Engineer: The residue that stands out at this site is a phenylalanine, one of an adjacent pair at the end of a target helix. The target is a putative transcriptional regulator from Dehalobacter, possibly just one domain of it: MLMKDLSVIFRFSRIYSMRRLTKYNLGHSEQEILMFLSKNDPVNQDMIAAFFVIDKGAVAKSLSKLEEKGYVNRMINPEDHREKMISLTPKGVEIMDNMQEILTDWHTAIYEGLNQEDIAQLERITSVIAANSMKAISKYEKI

Our starting design is a 78-residue minibinder: GKEKLRRIAAKMVENLKKYNFPPHIVAVAAALLDEAIDEYGDDFKDDDELDMDDDNENSVSYQMYGARRMAFLMQMSQ

Folding the sequences together gives this model.
């Protein structure tokens, strides 16, 4: 049935990603900070603190670990010397590129045997179903 | 209690919106946060703290931060 197959795909996508990422030996907070930086690089230190305001201690510790591992740099903003900037190093960019490759490899594997018309229709249909599911639950939201 | 966890979840959701995560991704994260609190939040006390690096899959910390991590992964899959 549709829901059983969707549950299998979702669960195994998570397992696949976890197994592919194990060799990098990154904690959860380190992974989140790297993902944040990949979308917002470079950022000032205040932007990180604002986004992770409820997580300040873990973030400070994880930034130190990422810097020690060579994934991030801290530097003074040349345009505002009161501001410190945090950016990905080439090693940090490489690990984020590897994460993107893992997601791409997963999509390639699960679409094997489907042509582009099948994939386009599948994505259209599932987008409609996803939107309908969000609409159906909207009156029961607690957050 | 669960009320404290819902206030924390609301801040997580607001930050996802502030940093321009697509609305459908924010909706998924909010639903996962709500589920995490309902299923795993019963023993969370007001003086407890969430642990961003908790690796116990049965903890509310793991499930709530997992929801935010899922939002990042979905954004990367776009």
């Amino acid at each position: 049935m549709l829901m059983k197959d969707l549950s299998v795909i979702f669960r195994f996508s998570r397992i696949y990603s976890m197994r592919r990422l194990t060799k990098y030996n990154l904690g959860h907070s380190e992974q989140e900070i790297l993902m944040f930086l990949s979308k917002n690089d470079p950022v000032n230190q205040d932007m990180i603190a604002a986004f992770f305001v409820i997580d300040k201690g873990a973030v400070a510790k994880s930034l130190s670990k990422l810097e020690e591992k060579g994934y991030v740099n801290r530097m003074i903003n040349p345009e505002d010397h009161r501001e410190k900037m945090i950016s990905l190093t080439p090693k940090g960019v490489e690990i984020m590129d590897n994460m993107q490759e893992i997601l791409t490899d997963w999509h390639t594997a699960i679409y094997e045997g489907l042509n582009q018309e099948d994939i386009a229709q599948l994505e259209r249909i599932t987008s409609v179903i996803a939107a309908n599911s969000m609409k159906a639950i909207s009156k029961y939201e607690k957050i | 209690g669960k009320e404290k966890l819902r206030r924390i979840a609301a801040k997580m959701v607001e930050n996802l919106k502030k940093y321009n995560f697509p609305p459908h991704i924010v909706a998924v994260a909010a639903a996962l946060l709500d589920e995490a609190i309902d299923e795993y939040g019963d023993d969370f006390k007001d003086d407890d703290e969430l642990d961003m690096d908790d690796d116990n899959e049965n903890s509310v910390s793991y499930q709530m931060y997992g929801a935010r991590r899922m939002a990042f992964l979905m954004q990367m899959s776009q």

Analyst: That phenylalanine is the target's F51, beside F52 and a loop running from V53 to D55. All structures and outcomes here are predictions, with no measured affinity behind them.

Engineer: Each round edits the best binder so far, the incumbent. What does F72→I do, in helix 3?

Analyst: F72 rests against the target's M35, F36 and F51. The edit ranks worse and is dropped. Isoleucine keeps only M35, and its branch close to the backbone may fit this helical position poorly.

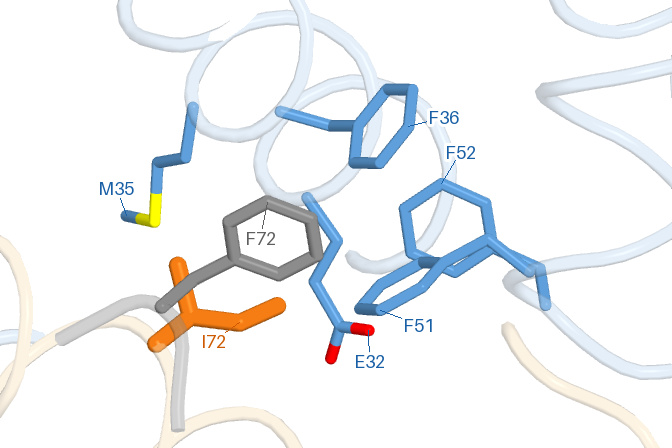
F72→I near target E32, M35, F36, F51 and F52, with the old side chain gray, the new one orange and target residues blue. Only one of the repeated predictions is pictured each time, with dashes for its possible hydrogen bonds; the description keeps to bonds found in a majority of the models.

Engineer: How about K11→E, in helix 1?

Analyst: K11 only grazes the target's I54. The edited design is predicted to bind better and becomes the incumbent. E11 lies against target V53, and binder F21 gains contact with target F51. Slightly closer packing may help, though these contacts don't explain a preference for negative charge.

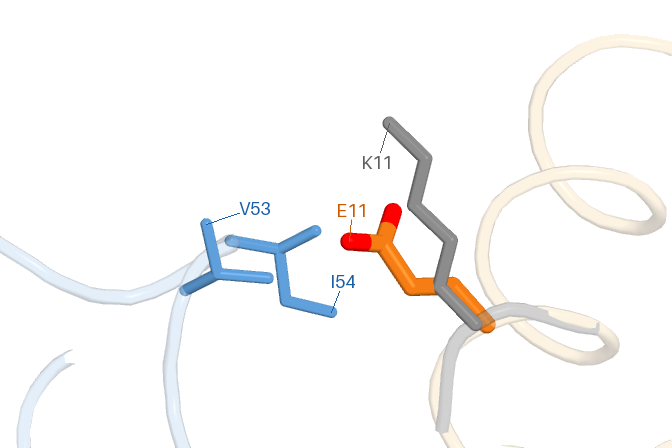
K11→E beside target V53 and I54.

Engineer: And Q75→A, in helix 3?

Analyst: Q75 leans on the target's K39. Alanine is predicted to be tolerated, with no gain, so the incumbent stays. A75 has no stable partner on the target, which suggests the lysine contact contributes little.

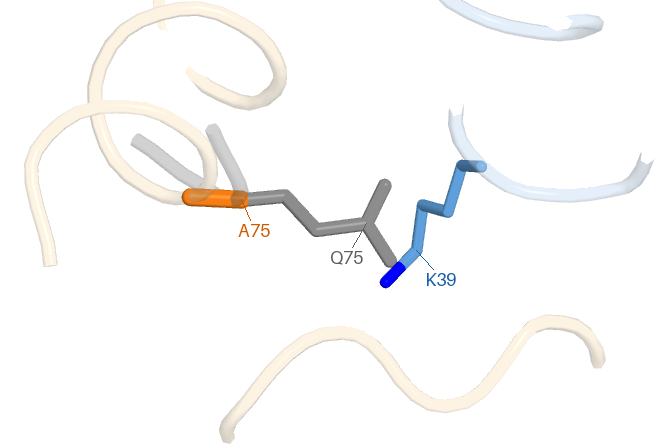
Q75→A beside target K39.

Engineer: What happens with F72→K?

Analyst: In the incumbent, F72 touches the target's E32, M35, F36 and F51. This ranks far worse and is discarded. The complex can't be placed with confidence, so there are no new contacts to read. Burying a charge among mostly nonpolar side chains is probably costly, even with E32 nearby.

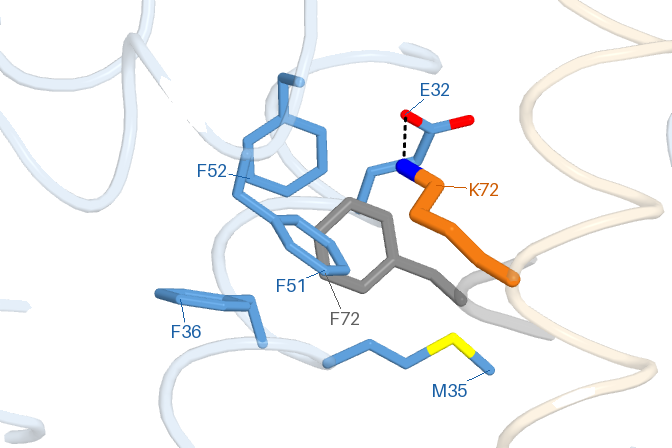
F72→K with target E32, M35, F36, F51 and F52.

Engineer: What about R68→I, one helical turn away?

Analyst: R68 forms salt bridges with the target's E32 and D55 and lies against F51 and F52. The edit is predicted to be strongly advantageous, giving a new incumbent. I68 touches just F52. Binder I8 and M12 gain target V53, and binder Y19 gains target N40, while binder M52 and Y65 let go of target D55. The bulky, charged arginine may have hindered close seating against the aromatic patch, outweighing its salt bridges.

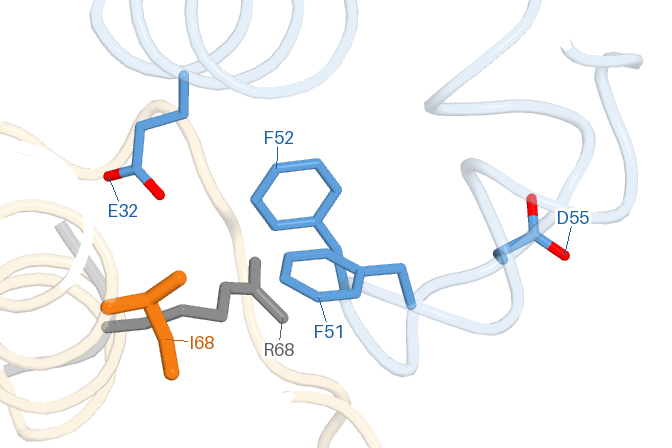
R68→I with target E32, F51, F52 and D55.

Engineer: The incumbent now carries E11 and I68. How does F21→Y fare?

Analyst: F21, in a binder loop, sits against the target's F51. Tyrosine ranks about the same and isn't adopted. It loses F51 and merely brushes target K39, so that ring contact looks dispensable.

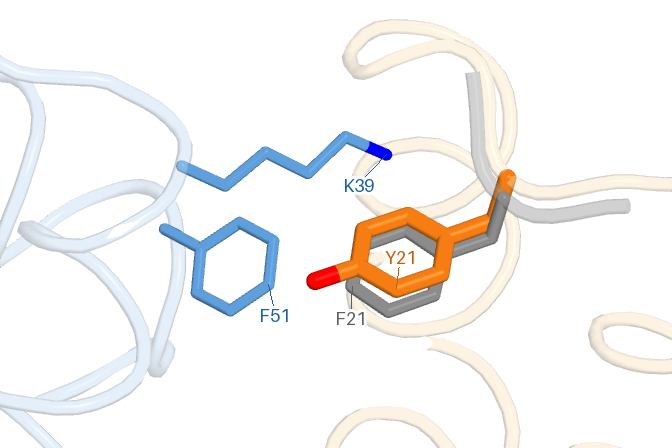
F21→Y with target K39 and F51.

Engineer: And M12→Q, in helix 1?

Analyst: M12 contacts the target's V53. The ranking holds steady, so methionine stays. Glutamine keeps V53 and adds a hydrogen bond to the backbone of target F52, which perhaps just repays the cost of taking its amide out of water.

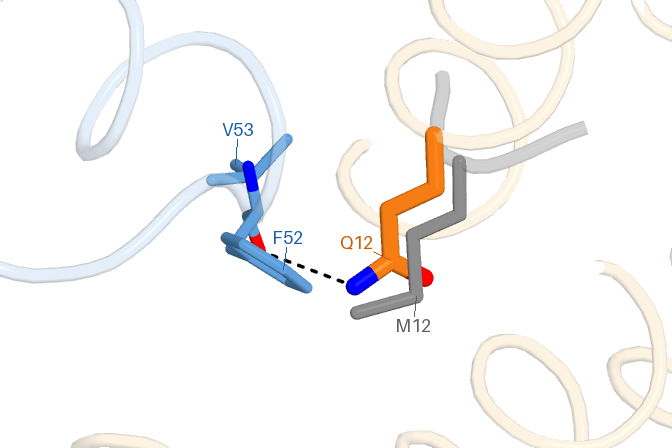
M12→Q beside target F52 and V53.

Engineer: What comes of F72→A?

Analyst: F72 now nestles among the target's M35, F36, F51 and F52. Alanine is predicted to be tolerated, though it isn't kept. It hardly reaches M35, while binder Y62 gains a hydrogen bond to target R14 and binder R69 a salt bridge to target E32. Those may compensate. Lost packing alone seems not to explain the isoleucine and lysine results, although both were in designs still carrying R68.

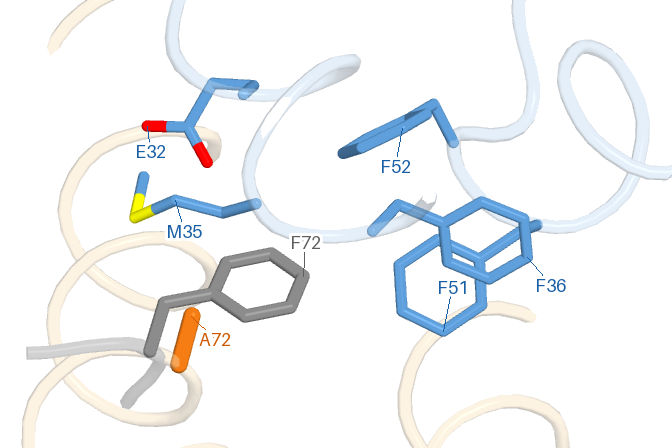
F72→A with target E32, M35, F36, F51 and F52.

Engineer: Does F21→L change anything?

Analyst: It removes the binder ring that meets target F51. The design ranks level with the incumbent, which stands. L21 makes no lasting target contact, so, as with tyrosine, the interface seems to manage without one here.

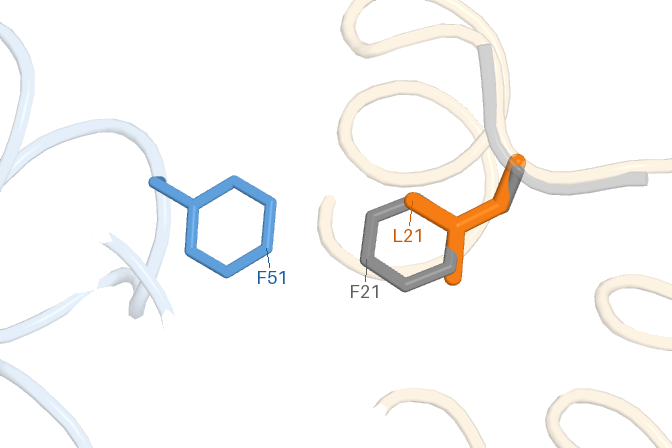
F21→L beside target F51.

Engineer: What about E49→D, in a loop?

Analyst: E49 scarcely meets the target's D55. The ranking is essentially unchanged, and glutamate remains. The shorter aspartate has no consistent target contact; exchanging acids at the fringe probably alters little.

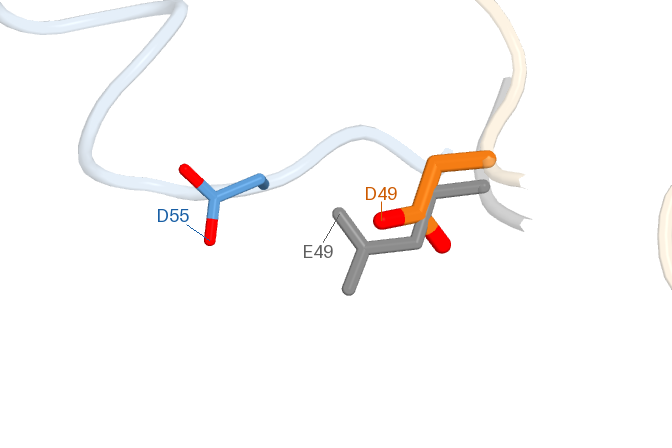
E49→D beside target D55.

Engineer: And D54→H, further along that loop?

Analyst: The binder's D54 skims the target's H28. Histidine is predicted to be neutral and is left out. There is a new hydrogen bond from the backbone at binder position 54 to H28, but that needs no particular side chain.

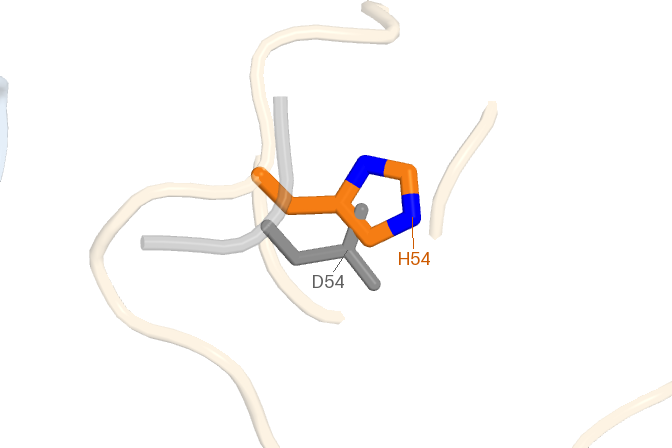
D54→H, with no target residue close enough to be drawn.

Engineer: How does A27→L do, in helix 2?

Analyst: A27 is only just in touch with the target's M134. The two designs rank alike, so alanine stays. Leucine does settle against M134, but binder M76 loses target M35, and the gain and loss may cancel.

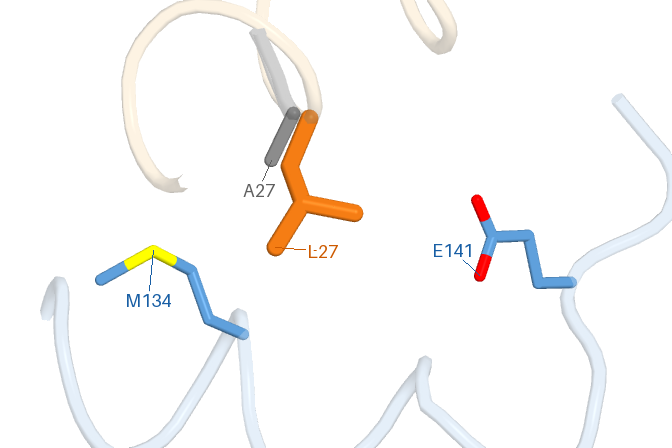
A27→L with target M134 and E141.

Engineer: What does I68→T do?

Analyst: I68 rests on the target's F52. Threonine is predicted to be tolerated without displacing it. T68 trades that contact for a hydrogen bond to target E32. Since a small polar residue also serves, the earlier gain probably owes more to removing arginine than to isoleucine itself.

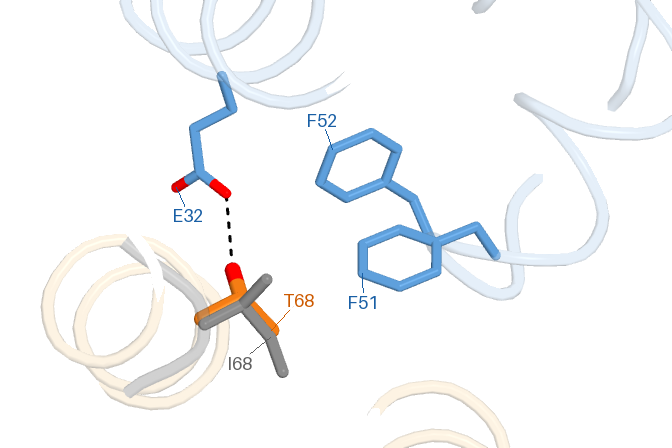
I68→T with target E32, F51 and F52.

Engineer: And its neighbor, with R69→S?

Analyst: R69 hydrogen-bonds to the target's Q31 and lies along M35. Serine ranks much the same, so the incumbent is unchanged. S69 hydrogen-bonds to target E32 instead, suggesting that one polar partner can stand in for another.

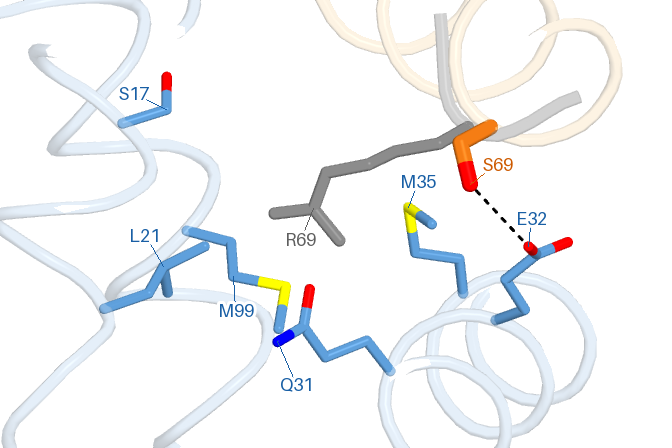
R69→S with target S17, L21, Q31, E32, M35 and M99.

Engineer: How about I68→L?

Analyst: Again the contact at stake is target F52. Leucine ranks on a par with isoleucine, which is retained. L68 meets the same ring, so the exact branching apparently matters little here.

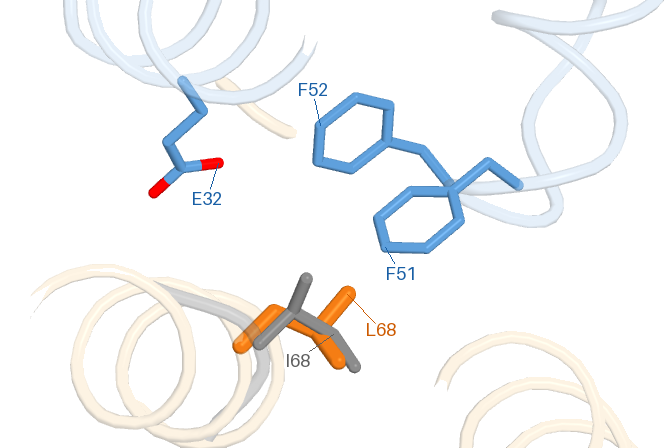
I68→L with target E32, F51 and F52.

Engineer: What follows from M70→L, in helix 3?

Analyst: M70 lies against the target's F10 and R14. The edit is predicted to be tolerated and isn't carried forward. Leucine keeps F10 and gives up R14, so covering the ring with a nonpolar side chain may be enough.

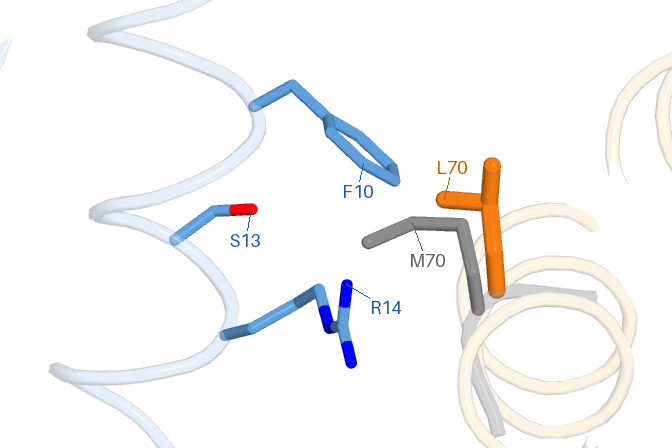
M70→L with target F10, S13 and R14.

Engineer: And F72→L?

Analyst: The binder's ring there contacts target M35, F36, F51 and F52. The ranking barely moves, and F72 stays. Leucine keeps all those partners and adds target E32. Unlike isoleucine, it branches away from the backbone and favors helices, which may explain the difference, though the surrounding design differs too.

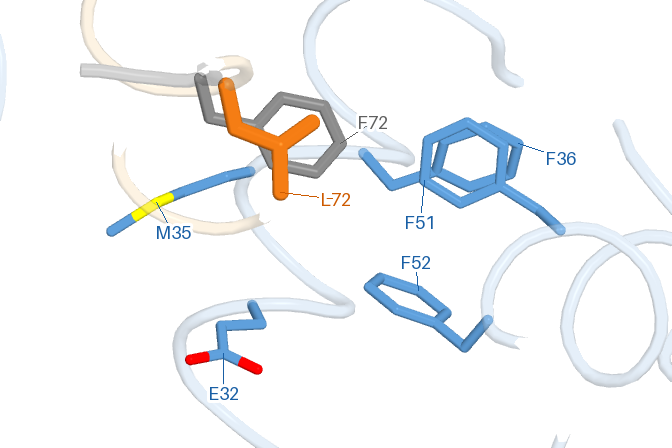
F72→L with target E32, M35, F36, F51 and F52.

Engineer: What about L32→K, in helix 2?

Analyst: The binder's L32 touches the target's F10. Lysine ranks neither better nor worse, and is set aside. It only glances off F10, while binder Y62 and R69 pick up target R14. Its charge can presumably stay in water here.

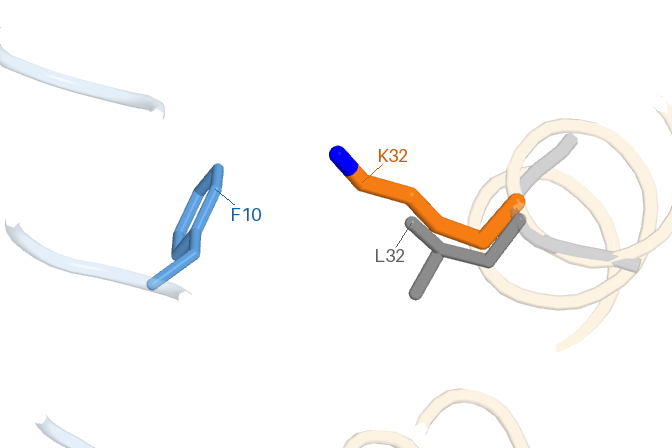
L32→K beside target F10.

Engineer: And Y62→F, in helix 3?

Analyst: Y62 sits against the target's H28. Losing the hydroxyl is predicted to be tolerated, with no advantage, so tyrosine stays. F62 keeps H28 and adds target M18, suggesting the ring supplies the useful contact.

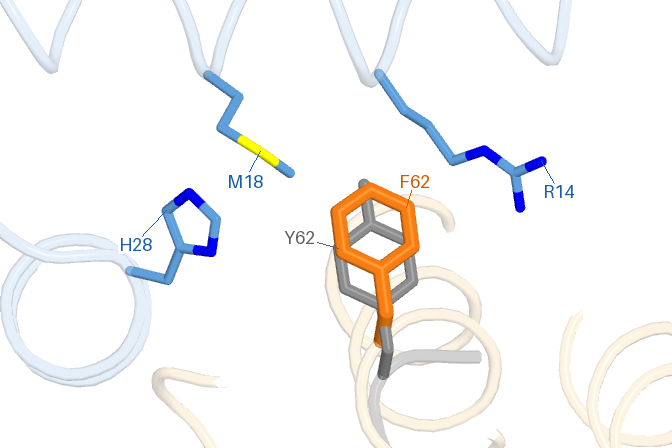
Y62→F with target R14, M18 and H28.

Engineer: Which design comes out best overall?

Analyst: The one with K11→E + R68→I. It ranks far better than the start, and its interface is predicted with confidence: GKEKLRRIAAEMVENLKKYNFPPHIVAVAAALLDEAIDEYGDDFKDDDELDMDDDNENSVSYQMYGAIRMAFLMQMSQ

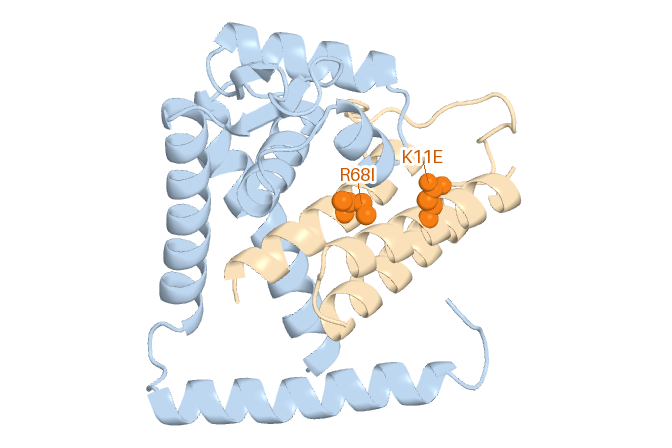
The whole final complex, with the target pale blue, the binder pale orange and side chains that differ from the start as orange spheres.

Engineer: So what does this target want from a binder?

Analyst: The predictions favor mostly uncharged packing against target M35, F36, F51, F52 and V53. Binder position 68 does well with isoleucine, leucine or threonine. Position 72 accepts phenylalanine, leucine or even alanine. Glutamate is preferred to lysine at 11, and position 12 takes methionine or glutamine.

The modelled interface also rests on binder N15, L16 and Y19 around target F51, and binder M52 and Y65 around target F52 and I54. Binder D53 hydrogen-bonds to target H28 and S29, and binder M76 meets target M35, M96, M99 and L103. None of those binder positions is varied, so their requirements remain untested.

The predictions argue against arginine at binder position 68, despite its salt bridges, and against lysine or, less strongly, isoleucine at 72. Extra contacts at the rim bring no clear predicted gain.